Interviewer: The target is UPF0235 protein NE0395, from Betaproteobacteria. Its sequence is: MSWYSFGNDRSLLILKLYVQPGARQTEAVGICGEELKIKLAALPVDGKANRALTEFLAKRFNVPRKNITLKRGEQSRHKVVEVCQSSNGPEVLFSEMRAE

The starting design is a 94-residue minibinder: SKSLSEKIIEAFENLTKNVAKKAKKGDPRAERVILLLERIWKIISEASPEESEEILKKAKEYFRKEGFEDVFKEYMRIYRKKYGDYPDVDVDDQ

A model of the two together, with the target as the first chain:
């Protein structure tokens, strides 16, 4: 089972993430089970960690933040996130600088 | 069942949320505790699961040195309330 999948029209990317707050910098660190582990440079207070995650994803997928939706896990380290209308695939999470 | 490492991290999450609420209301002591918690979270983010006991020992020492031993006692109360026991580690300086 993959940590990502596409929705019905391929413009929707669905990510299963495990988030570990308090890191020095935000980065994807590897796959654990059916989730991608992401360390976040944010304290584990609900609003700050979730905003740090959506900002990181928006930057990596080169989309506006409004195109990143936290569908499940607002109060959990286990999250399901939707990325809409990105021309980039999930591989961008292992790359720091992508000019697309 | 949750591992010791997971229980330790979750109790720190709950403590951090409680302190952050007080800091948001302008409590200057809570604002200082948040800075200390940031240091503890960096330790947690770099630690392996086998280092869970050392995380608690470091956190206890940080709270004690900064005059926040009561905050560490609150951590232990949160842990006990959530899991029905205390961490199975020696956090006393004996």

Which part of the target are we looking at?

Designer: The site combines the target's strand residues Y18, Q20, P21, K39 and H78 with its loop residues G22 to R24, L43 to D46, and R77. All the structures and binding effects I describe are computed predictions, not laboratory measurements.

Interviewer: Each trial builds on the best design so far, the reference. If the starting binder carried K17W in helix 1 and W41Y in helix 2, would its binding get stronger?

Designer: No, it is predicted to weaken instead. Neither the start nor this variant can be placed reliably on the target, so contacts offer no explanation, and I cannot separate the two edits.

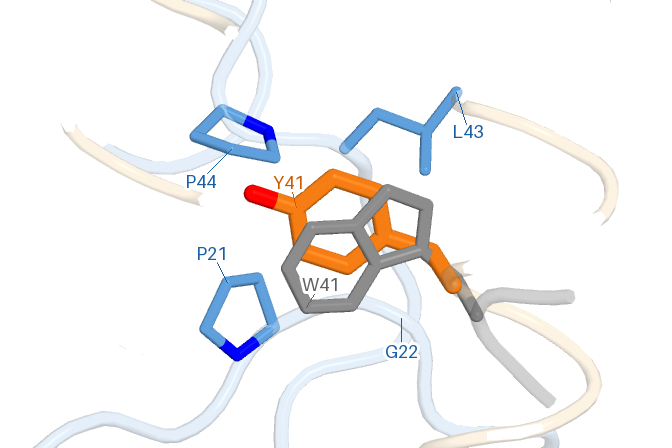
The binder's W41Y edit is shown with target P21, G22, L43 and P44, with the old side chain gray, the new one orange and the target's residues blue. In every panel, a dashed line is a polar contact in that particular model; the description keeps to bonds found in a majority of the models.

Interviewer: What's the likely effect of K17L alone?

Designer: A predicted loss in binding, so the start remains the reference. Leucine replaces a positive charge with a hydrophobic group, but the binder's placement is still too uncertain to say why that hurts.

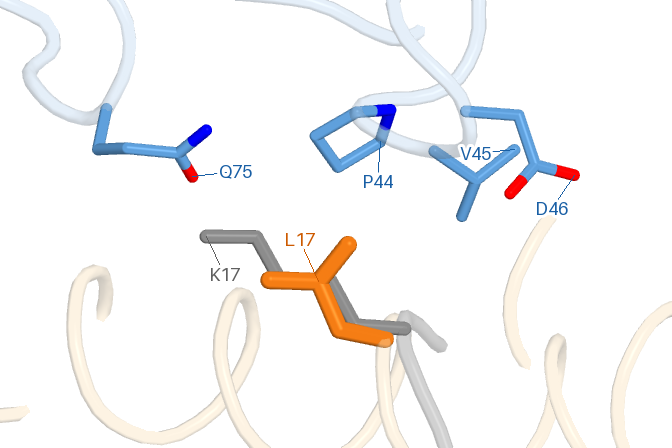
The binder's K17L edit is shown with target P44, V45, D46 and Q75.

Interviewer: Where does E10D, in helix 1, stand relative to the reference?

Designer: Ahead in predicted binding, and the edit is kept. The binder now takes a defined position, with its D10 forming a salt bridge to target R77. Aspartate has glutamate's charge but is one carbon shorter, so I infer that its reach suits this arginine better.

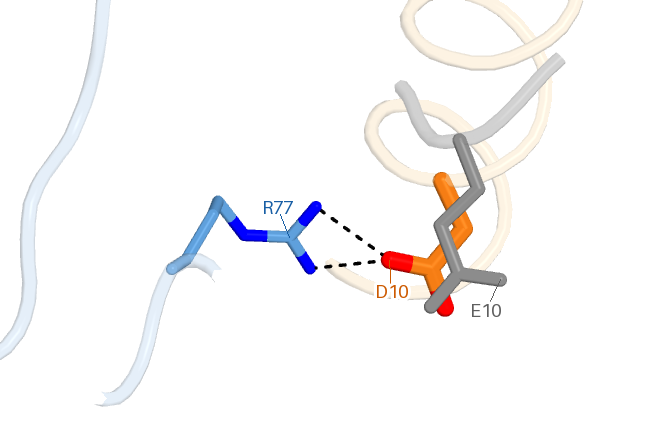
The binder's E10D edit is shown with target R77.

Interviewer: Would K42R, in helix 2, compromise the binder's hold?

Designer: Unlikely; the modelled hold tightens, and this becomes the reference. Binder K42 only grazes target G22, whereas R42 rests against target R24. That brings two positive charges together, and binder I44 loses a backbone hydrogen bond to target Q20. Arginines can stack their flat ends despite their charge, so the added packing may outweigh those costs.

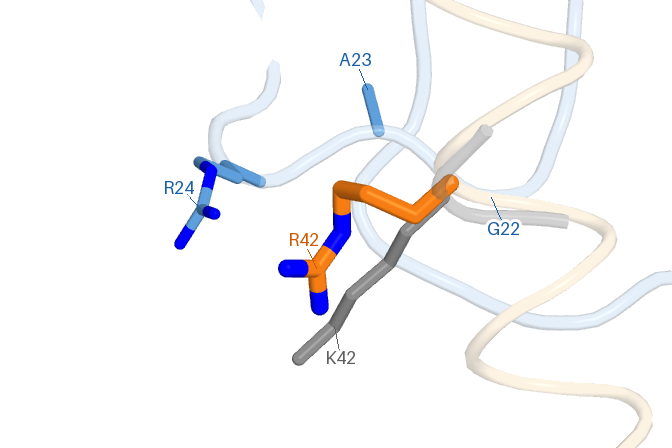
The binder's K42R edit is shown with target G22, A23 and R24.

Interviewer: Describe how a variant with E13D and W41F binds compared with the reference.

Designer: Far more weakly, by prediction. In the reference, E13 on binder helix 1 lies against target P44 and R77 and forms a salt bridge with the latter. Binder W41 nestles against target P21, L43 and P44. With both side chains made smaller, no reliable binding arrangement emerges. Either edit could be responsible, and neither is kept.

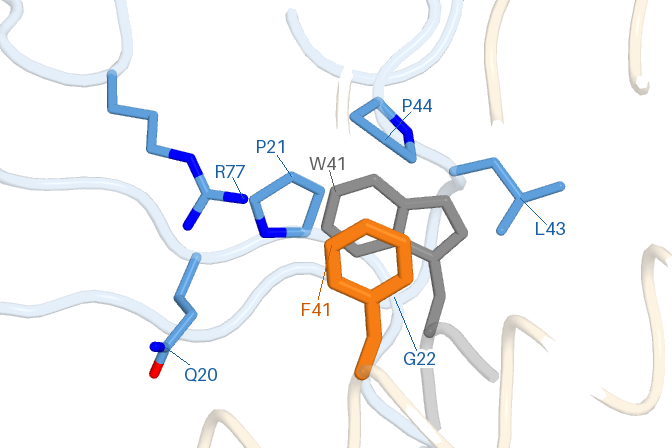
The binder's W41F edit is shown with target residues including P21, L43, P44 and R77.

Interviewer: Do E38A and W41D together push affinity up or down?

Designer: Down, and steeply, in the prediction. Binder E38, in helix 2, normally leans on target L43, which W41 also contacts. The variant has no dependable placement. Trimming one side chain and putting a charge beside a hydrophobic patch could both be costly, but this trial cannot apportion the loss.

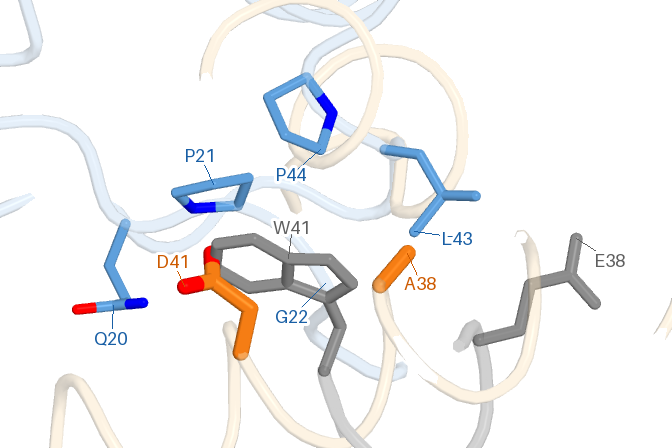
The binder's W41D and E38A edits are laid onto the earlier design's pose, with target Q20, P21, G22, L43 and P44.

Interviewer: If the binder carried only W41N, would binding get stronger?

Designer: No, it is expected to weaken greatly. Replacing the tryptophan is by itself enough to leave the binder's position unresolved. Small, polar asparagine probably cannot stand in for a broad ring system covering the target's two prolines and leucine.

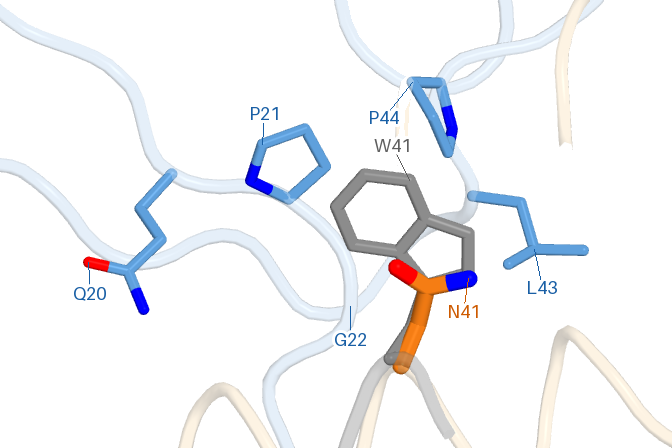
The binder's W41N edit is shown with target Q20, P21, G22, L43 and P44.

Interviewer: What effect should we expect from D10F?

Designer: A large loss in predicted binding. The salt bridge from binder D10 to target R77 gives way to a glancing contact from phenylalanine. Binder I44 regains its backbone hydrogen bond to target Q20, but that apparently cannot make up for the missing charge pair. D10 stays.

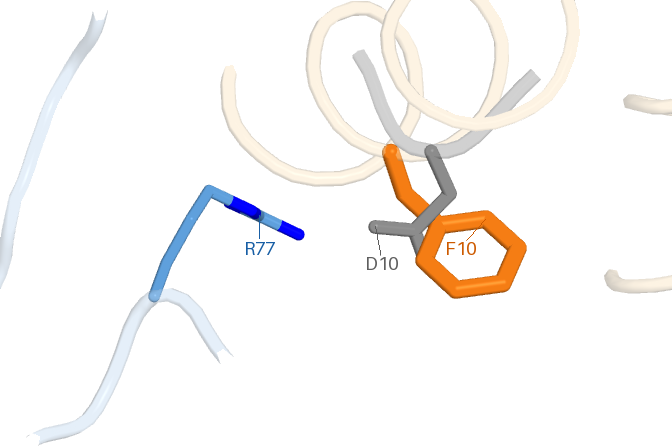
The binder's D10F edit is shown with target R77.

Interviewer: Where does a variant with K17E and I34L stand?

Designer: Ahead of the reference in computed binding, so both edits carry forward. Binder K17 skims target P44 and V45, and E17 skims only V45. In helix 2, L34 sits more fully against target L43 than I34 does. Elsewhere, binder K24 gains a salt bridge to target D46. The packing or the bridge might help, but this trial alone credits neither edit.

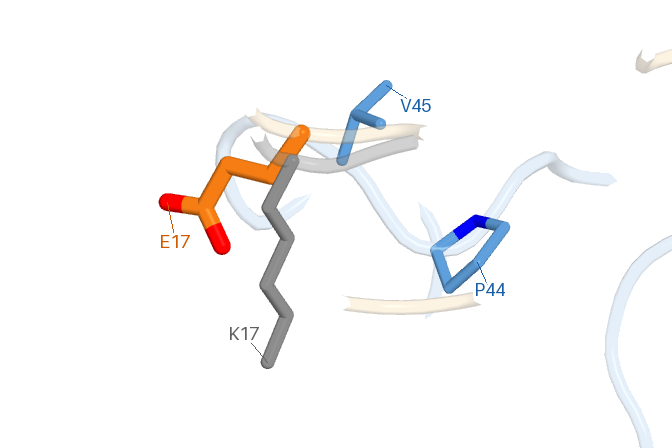
The binder's K17E edit is shown with target P44 and V45.

Interviewer: Would E13D on its own compromise the hold?

Designer: Yes, severely, according to the prediction. Binder D13 still forms the salt bridge to target R77 but lacks E13's packing against target P44. Charge alone seems insufficient here, and glutamate's extra carbon probably lets it serve both partners. E13 stays.

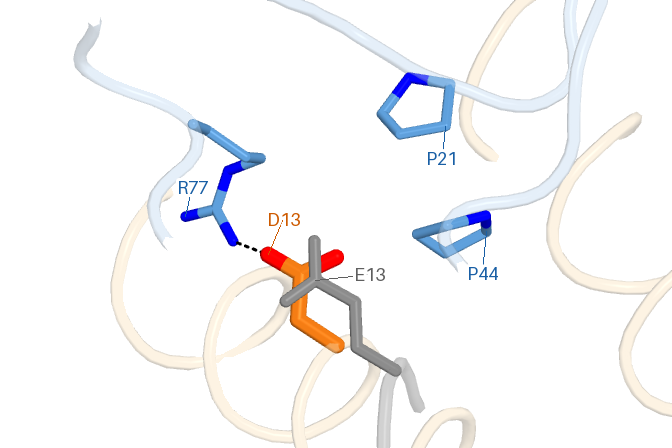
The binder's E13D edit is shown with target P21, P44 and R77.

Interviewer: How does the T16Y variant bind compared with the reference?

Designer: Much more weakly, as modelled. Binder T16, in helix 1, fits against target V45, while the tyrosine variant finds no convincing fit to the target. The ring may be too bulky for a space that suits compact threonine.

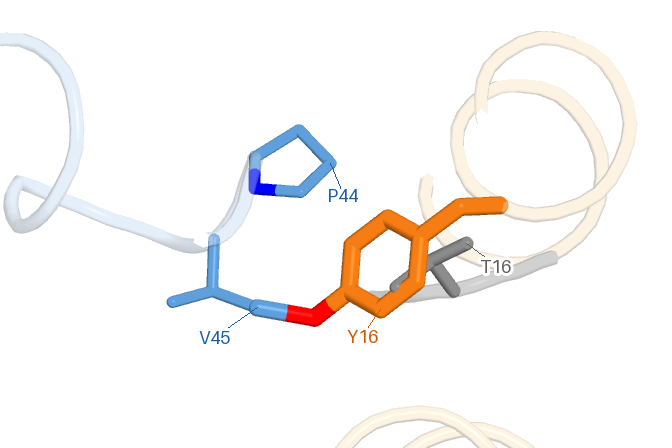
The binder's T16Y edit is shown with target P44 and V45.

Interviewer: Does S45H, in helix 2, move affinity up or down?

Designer: Predicted affinity goes far down. Binder S45 sits against target A23 and makes a backbone hydrogen bond with target K39. With histidine, the arrangement of the complex becomes uncertain. I suspect the chains approach too closely here to admit a ring.

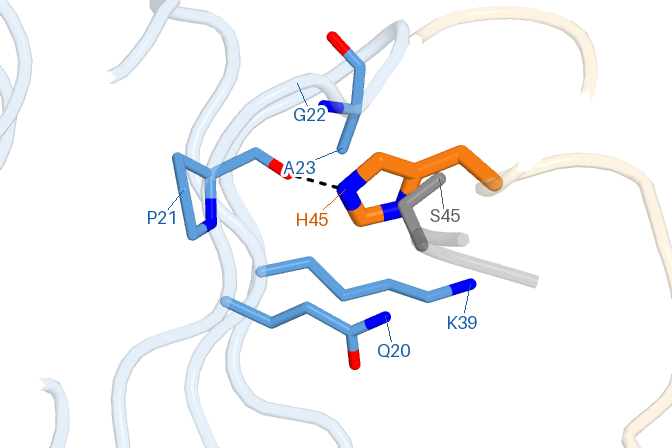
The binder's S45H edit is shown with target residues including Q20, A23 and K39.

Interviewer: If the binder carried I9Q, in helix 1, would it bind more strongly?

Designer: Yes, binding is predicted to strengthen, and this becomes the reference. Binder I9 rests against target R77. Glutamine keeps that contact and adds hydrogen bonds to target Q20 and R77, while binder S45 also settles against Q20. The amide probably satisfies polar groups that isoleucine's hydrocarbon cannot.

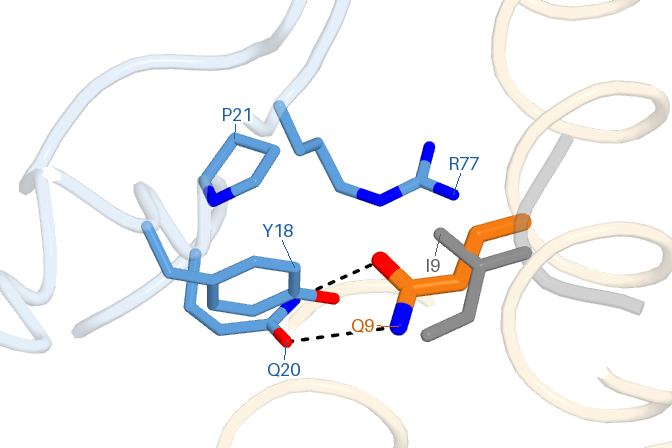
The binder's I9Q edit is shown with target Y18, Q20, P21 and R77.

Interviewer: What's the likely effect of L34I, which restores the starting residue?

Designer: No real change in predicted binding, so the reference keeps L34. In this background, either side chain only brushes target L43. That hints that K17E matters more in the earlier pair, although the reference has changed since then.

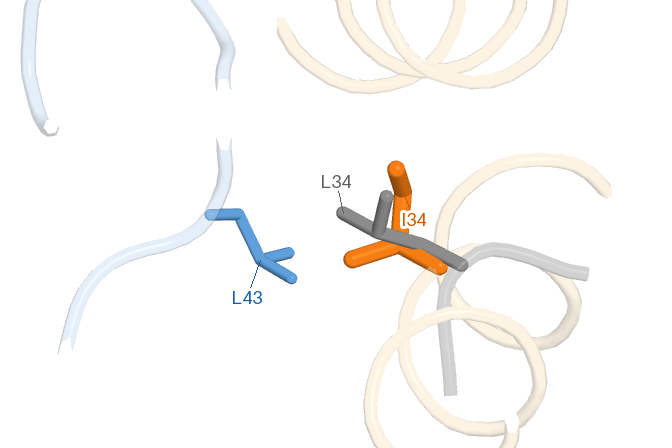
The binder's L34I edit is shown with target L43.

Interviewer: Where do D10E and E17D together leave the binder?

Designer: Far behind the reference in predicted binding. Binder E10 makes only faint contact with target R77, losing D10's salt bridge. Binder E17 lies near the similarly negative target D46, while D17 lightly touches V45 and D46. The lost bridge is a plausible cause, consistent with the earlier E10D result, but E17D may contribute too.

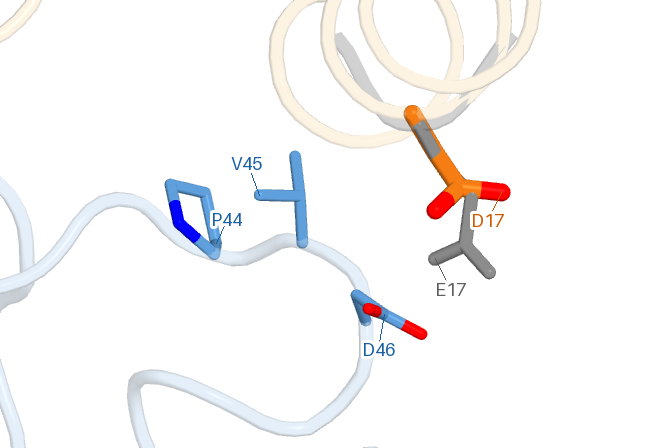
The binder's E17D edit is shown with target P44, V45 and D46.

Interviewer: Would W41S loosen the binder's hold?

Designer: Yes, the computed hold is much weaker. Binder W41 spans target P21, L43 and P44, and with serine there is no trustworthy placement. As with asparagine, a small polar group probably leaves that hydrophobic patch uncovered.

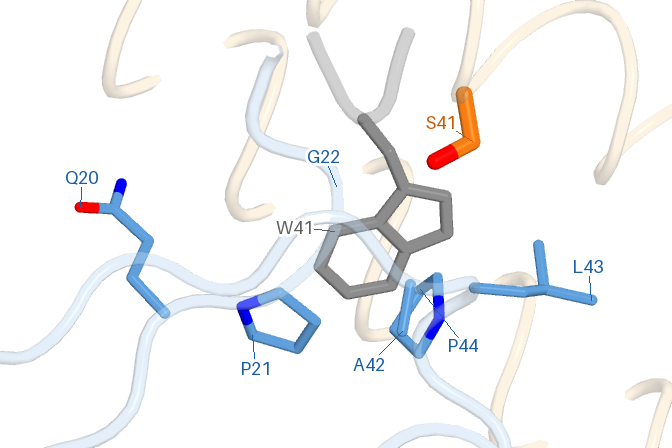
The binder's W41S edit is shown with target residues including P21, A42, L43 and P44.

Interviewer: Which design ranks best overall?

Designer: The one carrying I9Q, E10D, K17E, I34L and K42R. It is predicted to bind far better than the start, with a confidently modelled interface. Its sequence is: SKSLSEKIQDAFENLTENVAKKAKKGDPRAERVLLLLERIWRIISEASPEESEEILKKAKEYFRKEGFEDVFKEYMRIYRKKYGDYPDVDVDDQ

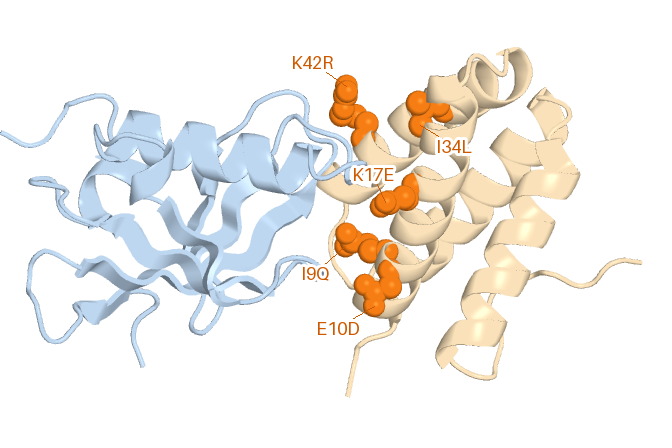
The whole final complex is shown with the target pale blue, the binder pale orange and the side chains that differ from the start as orange spheres.

Interviewer: What does this target want from a binder?

Designer: On binder helix 1, the predictions favor a polar cluster around target R77: glutamine at 9 for hydrogen bonds, short aspartate at 10 for a salt bridge, and longer glutamate at 13 to reach both R77 and P44. Binder E6 adds hydrogen bonds to target R77 and H78. Further along, compact binder T16 and A20 meet target V45, and binder K24 pairs with target D46, though no trial varies E6, A20 or K24. Glutamate appears acceptable at binder position 17 despite the nearby negative charge, which the contacts do not explain.

On helix 2, they favor tryptophan at 41 over target P21, L43 and P44, with binder E38 also against L43. Arginine suits position 42, where it finally lies along target A23 and R24 and hydrogen bonds to the backbone of G22. Small serine suits 45, and 34 accepts leucine or isoleucine.

The predictions argue against small polar residues at binder position 41, bulky rings at 16 or 45, losing the acid at 10, and shortening the one at 13. Around target R77, they favor matching side-chain length as well as charge.